Interviewer: What is the target?

Designer: It is a bacterial DUF5659 domain-containing protein, possibly just one domain of it. The binder is a nanobody.

Interviewer: Here is the target sequence: MKKNMKTDDEAPASYALSDFYLAAYLIAEGLPLLRLDPAGGSRVLFVLEDSPRREALIQDFYGHRAGVDPLAYKNAIVDLKSLIHGLRRERPRP

And the starting nanobody: QVQLVESGGGLVQVGGSLRLSCVVSGSPFYLYRVGWYRQAPGKRREMVADIAGDGSAKYAGSVKGRFTISRDNAKKTSYLQMNNVKPEDTGVYYCRLKIDDDYWGQGTQVTVSS

Where is the site?

Designer: Numbering sequentially along each chain, without an antibody scheme, it includes the target's helical Ile27, Ala76, Asp79, Leu80 and Leu83, strand residues Leu34 to Leu36 and Glu49, and loop residues such as Thr7, Asp9, Pro32 and Leu33. All structures and outcomes here are model predictions, untested by experiment.

Interviewer: What do the nanobody substitutions Leu31→Met in CDR1 and Tyr103→Arg in CDR3 do?

Designer: They are predicted to bind much better, and the variant becomes the current lead. Met31 keeps leucine's backbone hydrogen bond to target Leu33 and its packing against Ile27 and Leu33, while also reaching Ala76, Asp79 and Leu80. Arg103 gives up tyrosine's contact with target Lys2. Methionine's flexible reach is the likelier explanation, though neither substitution is tried alone.

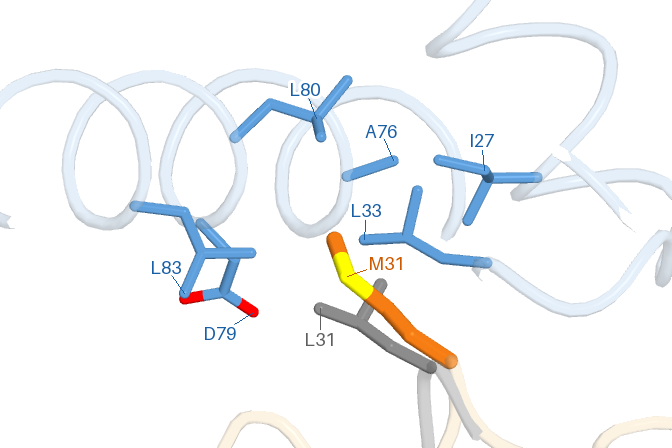
Leu31→Met beside target Ile27, Leu33, Ala76, Asp79 and Leu80, with the old side chain gray, the new one orange and target residues blue. In every panel, a dashed line is a polar contact in that particular model; the discussion ignores those that don't recur across predictions.

Interviewer: What about Met31→Ile with Arg33→Asn, both in CDR1?

Designer: That pair is expected to reduce affinity sharply. No reliable binding arrangement emerges. In the current lead, Arg33 rests on target Pro32 and forms a salt bridge with Glu49, which neutral asparagine cannot reproduce. Branched isoleucine may also fit poorly in methionine's place.

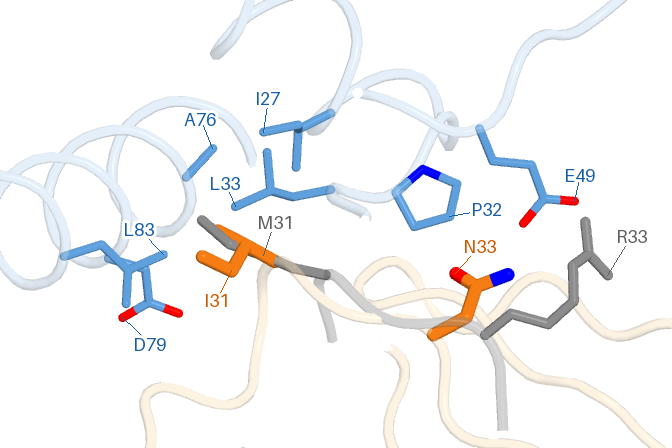
Met31→Ile and Arg33→Asn with target Ile27, Pro32, Leu33 and Glu49.

Interviewer: And Tyr32→Phe in CDR1, with Ile99→Phe and Asp100→Glu in CDR3?

Designer: These are expected to enhance affinity, and all are carried forward. Phe32 keeps the contact with target Leu33 and adds Leu83. Where Ile99 only grazes the target, Phe99 lies against Leu33, Leu34, Arg35 and Leu83. Glu100 retains the backbone bond to target Leu34, trading a salt bridge with Arg35 for a hydrogen bond to Leu36's backbone. Better coverage of the greasy leucines plausibly outweighs the lost charge pairs, which also include binder Arg96 with target Asp9.

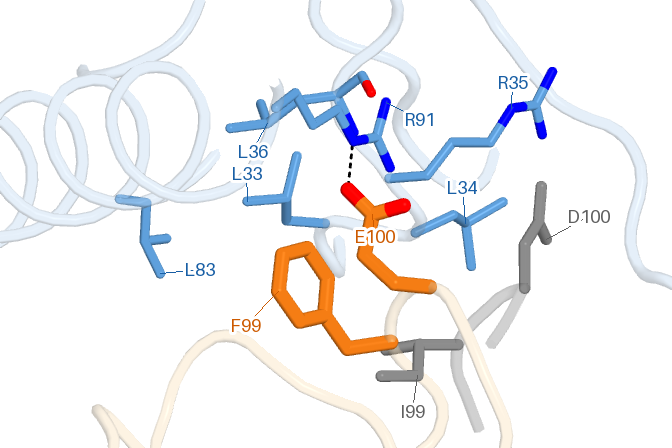
Asp100→Glu and Ile99→Phe with target Leu33, Leu34, Arg35, Leu36 and Leu83.

Interviewer: How does Met31→Arg fare alongside Arg96→Leu in CDR3?

Designer: It is predicted to be strongly deleterious, leaving the complex unresolved. Arg96 has only a glancing contact with target Thr7 and Asp9 in this lead. I therefore suspect Arg31, which would put a charge where methionine meets the target's nonpolar Ile27 and Leu33.

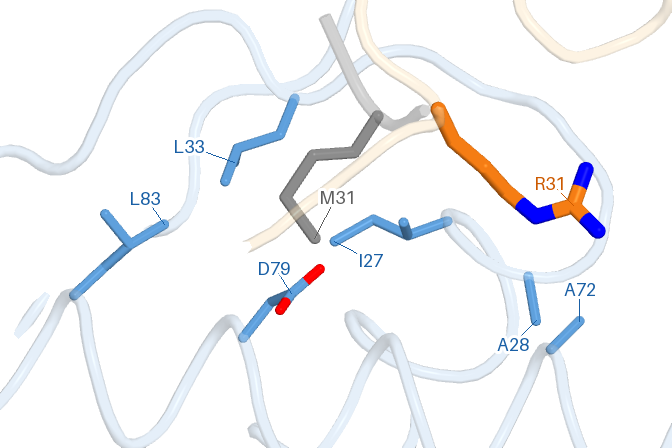
Met31→Arg with target Ile27, Leu33, Asp79 and Leu83.

Interviewer: Take Phe99→Leu with Glu100→Gly.

Designer: The variant is predicted to bind far worse. Leu99 merely brushes target Leu34 and Arg35, losing the ring's contacts with Leu33 and Leu83. Gly100 preserves the backbone bond to Leu34, but has no side chain to meet Arg35 or Leu36. The backbone link alone appears unable to make up for that lost packing.

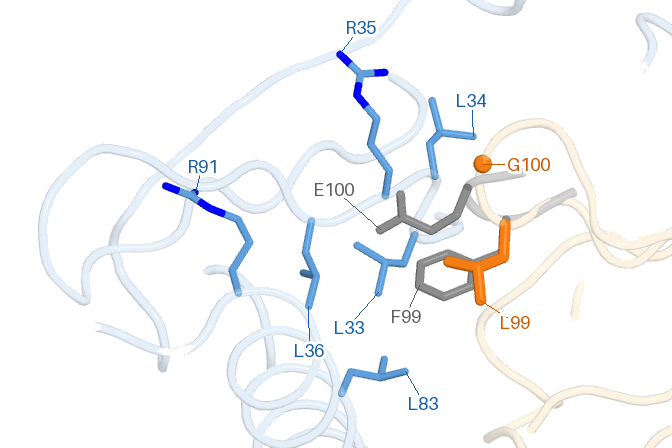
Phe99→Leu and Glu100→Gly with target Leu33, Leu34, Arg35, Leu36 and Leu83.

Interviewer: What happens with Tyr30→Val in CDR1 and Asp102→Ser in CDR3?

Designer: They are expected to help, and this becomes the current lead. Tyr30 hydrogen-bonds to target Asp79 and the backbone of Asn75 and Ala76, while Asp102 skims Lys2 and Met5. Neither replacement keeps a persistent contact, so the contacts do not explain the gain.

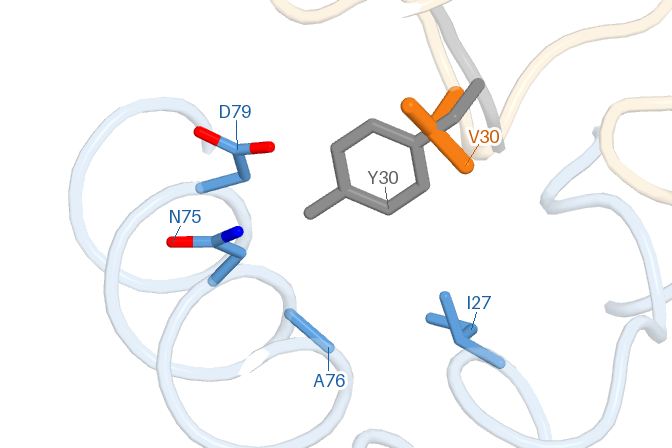
Tyr30→Val with target Ile27, Asn75, Ala76 and Asp79.

Interviewer: How about Met31→Phe with Asp54→Glu in CDR2?

Designer: This combination is expected to hurt. Phe31 keeps methionine's contacts and adds target Ala76 and Leu83, but binder Phe32 loses its own contact with Leu83. Position 54 hardly meets target Gly30 with either acid. The rigid ring may crowd its neighbor, so touching more residues need not mean fitting better.

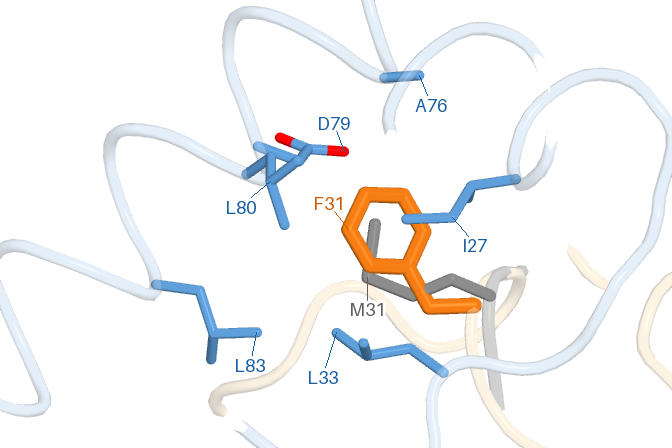
Met31→Phe with target Ile27, Leu33, Ala76, Leu80 and Leu83.

Interviewer: And Arg33→Ser together with Phe99→Leu?

Designer: Affinity is expected to be greatly reduced. The model cannot place the nanobody with confidence. Serine cannot replace the salt bridge to target Glu49, and leucine lacks the broad ring that in the current lead spans target Leu33 through Leu36 and Leu83. Either loss could contribute.

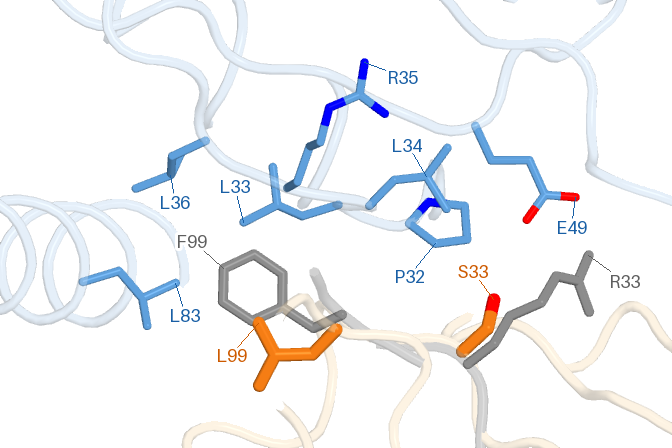
Phe99→Leu and Arg33→Ser with target Pro32, Leu33, Leu34, Glu49 and Leu83.

Interviewer: What does the trial of Met31→Glu and Phe99→Tyr show?

Designer: It is predicted to bind much worse, with no dependable structure for the complex. Glutamate would bring a negative charge among target Ile27, Leu33 and Leu80, close to the acidic Asp79. Tyrosine would add a polar hydroxyl to a ring surrounded largely by leucines. Both are plausible mismatches.

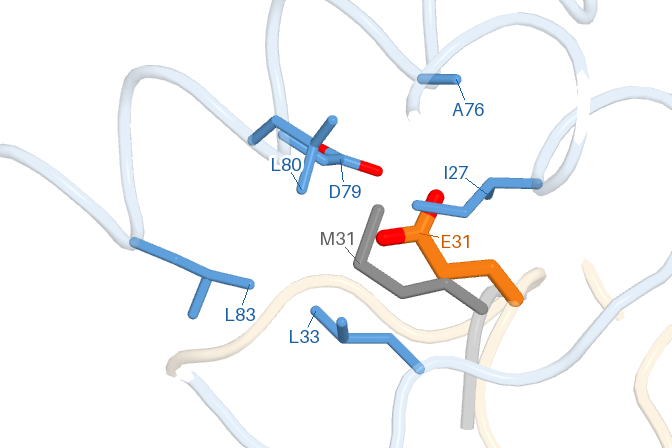
Met31→Glu, overlaid on the earlier design's pose, with target Ile27, Leu33, Asp79 and Leu80.

Interviewer: Suppose Phe99→Leu is paired with Arg96→Val.

Designer: That is predicted to be deleterious. In the current lead, Arg96 again forms a salt bridge with target Asp9, which valine loses, and Leu99 only grazes Leu34. The nanobody shifts: its Met31 gains target Leu83, but its Glu100 loses the bond to Leu36 and approaches the like-charged Asp37. The smaller side chains seem to hold CDR3 less well.

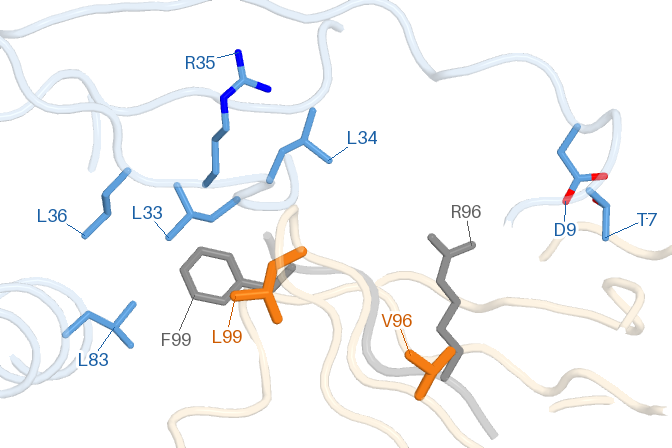
Phe99→Leu and Arg96→Val with target Asp9, Leu33, Leu34 and Leu83.

Interviewer: What of Met31→Ile with Glu100→Asp?

Designer: The pair is expected to reduce affinity. Both backbone bonds survive, but Ile31 no longer packs against target Leu33 or Leu80, and Asp100 loses the hydrogen bond to Leu36's backbone. Each substitution keeps the general chemistry while shortening the reach, which suggests that length matters here.

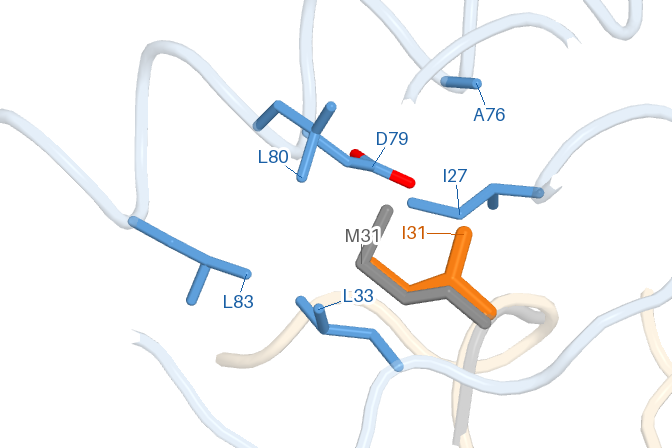
Met31→Ile with target Ile27, Leu33, Asp79 and Leu80.

Interviewer: Consider Met31→Leu, Phe32→Asn and Phe99→Leu together.

Designer: They are expected to hurt badly, and no convincing binding mode appears. All three original side chains gather around target Leu33, with both rings also on Leu83. Shortening them and making one polar probably dismantles that hydrophobic cluster.

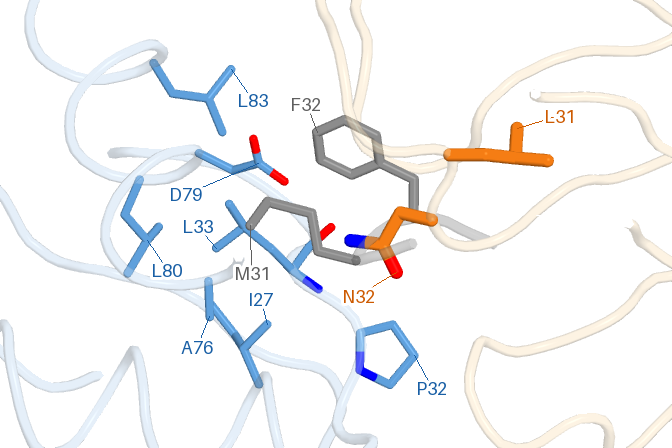
Met31→Leu and Phe32→Asn, overlaid on the earlier design's pose, with target Ile27, Leu33, Leu80 and Leu83.

Interviewer: What about Pro28→Gln, Phe32→Leu and Arg33→Tyr, all in CDR1?

Designer: This variant is predicted to bind far worse. Its placement is too uncertain to read contacts from. In the current lead, Pro28 sits against target Asp79 and Leu83, Phe32 covers Leu33 and Leu83, and Arg33 pairs with Glu49. Proline's rigidity, a ring and a positive charge go at once, so the cause cannot be singled out.

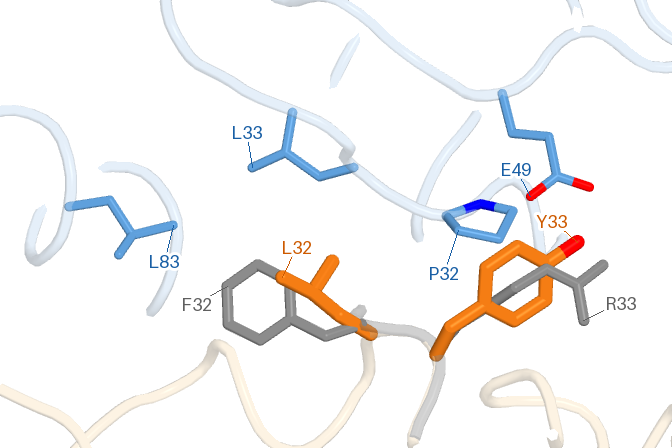
Phe32→Leu and Arg33→Tyr, overlaid on the earlier design's pose, with target Pro32, Leu33, Glu49 and Leu83.

Interviewer: And Arg33→Pro, Phe99→Ser and Glu100→Arg?

Designer: The set is predicted to be highly deleterious, with no trustworthy complex. Proline removes the charge facing target Glu49, serine is too small and polar to cover the leucines, and Arg100 would place a positive charge beside target Arg35. Any of these could be responsible.

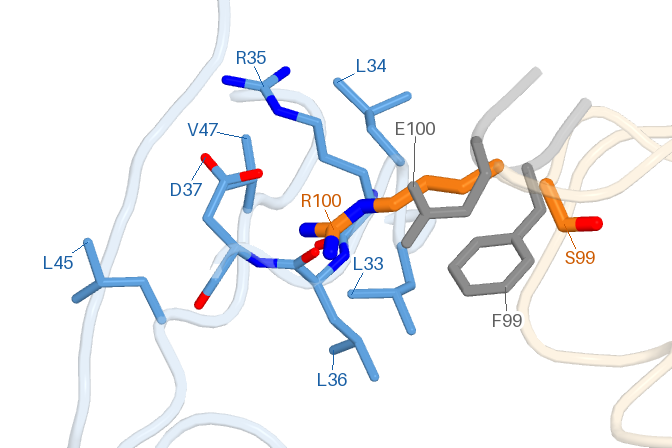
Phe99→Ser and Glu100→Arg, overlaid on the earlier design's pose, with target Leu33, Leu34, Arg35 and Leu36.

Interviewer: How do Pro28→Ser, Arg33→Gly and Arg96→Pro turn out?

Designer: They are expected to reduce affinity greatly. Ser28 keeps target Asp79 but loses Leu83, and the salt bridges from positions 33 and 96 disappear. Binder Lys98 and framework Tyr37 also let go of target Asp9. New packing by binder Ala52 on target Pro32 and binder Asp54 on target Gly30 apparently cannot compensate.

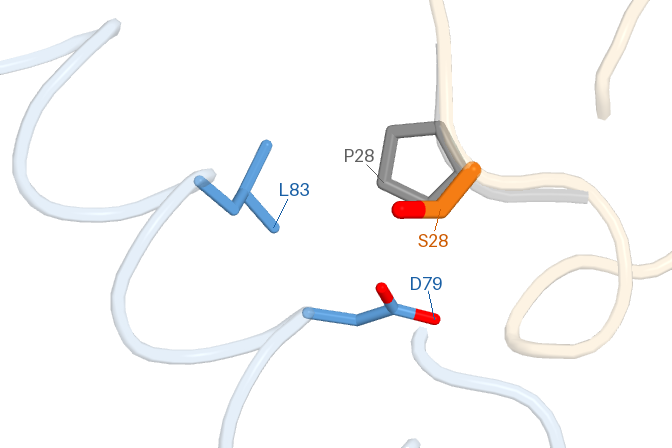
Pro28→Ser with target Asp79 and Leu83.

Interviewer: What follows from Pro28→Glu with Ala52→Gly in CDR2?

Designer: The result is predicted to bind much worse, and the model settles on no clear arrangement. Ala52 makes only marginal contact with target Pro32, so I suspect Glu28, which would set an acid against target Asp79 and remove proline's packing on Leu83. Glycine could also loosen CDR2.

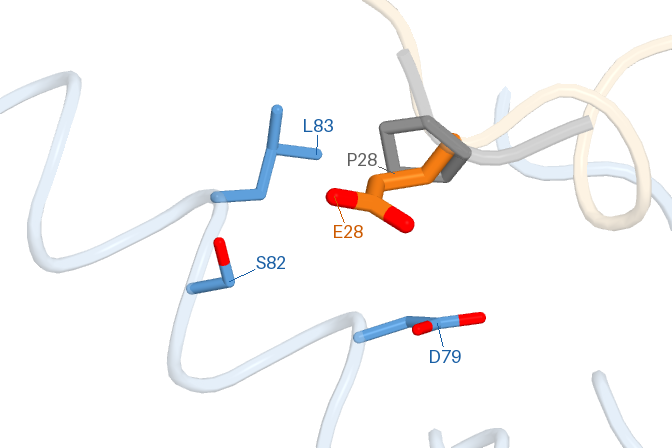
Pro28→Glu with target Asp79, Ser82 and Leu83.

Interviewer: And Arg33→Met with Phe99→Tyr?

Designer: These are expected to hurt considerably. Met33 still lies against target Pro32 but cannot form the salt bridge to Glu49. Tyr99 keeps the ring's contacts except for target Leu36. With most packing intact, the missing charge is a plausible cause, although the added hydroxyl may share the blame.

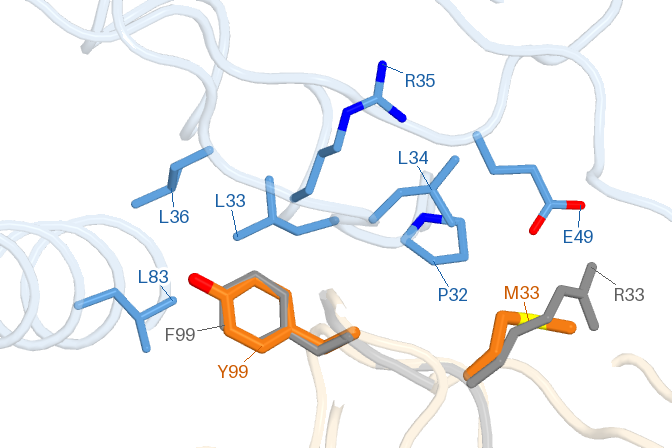
Phe99→Tyr and Arg33→Met with target Pro32, Leu33, Leu36, Glu49 and Leu83.

Interviewer: Which design comes out best overall?

Designer: The one carrying Tyr30→Val, Leu31→Met, Tyr32→Phe, Ile99→Phe, Asp100→Glu, Asp102→Ser and Tyr103→Arg. It is predicted to bind far better than the start, with a confidently modelled interface.

Its sequence is: QVQLVESGGGLVQVGGSLRLSCVVSGSPFVMFRVGWYRQAPGKRREMVADIAGDGSAKYAGSVKGRFTISRDNAKKTSYLQMNNVKPEDTGVYYCRLKFEDSRWGQGTQVTVSS

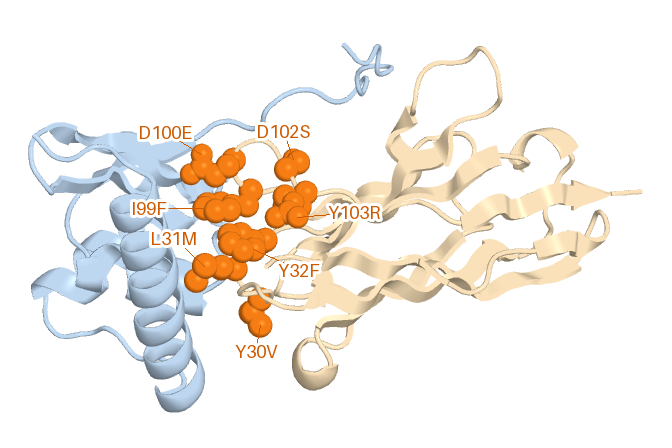
The whole final complex, with the target pale blue, the binder pale orange and side chains that differ from the start as orange spheres.

Interviewer: So what does this target want from a binder?

Designer: The predictions favor a hydrophobic cluster around target Leu33 and Leu83: flexible methionine at binder position 31, phenylalanines at 32 and 99, and proline at 28. Backbone hydrogen bonds join binder 31 to target Leu33 and binder 100 to Leu34, where glutamate also reaches Leu36.

Around that cluster, they favor positive charges facing the target's acids: binder Arg33 toward Glu49, and Arg96 and Lys98 toward Asp9, which binder Tyr37 also hydrogen-bonds. Positions 30, 102 and 103 appear not to need direct contact.

They disfavor charged, branched or aromatic replacements at binder 31, an acid at 28, smaller residues or tyrosine at 99, a shorter side chain at 100, and losing Arg33. Because the substitutions come in groups, those preferences are inferences from recurring patterns and contacts.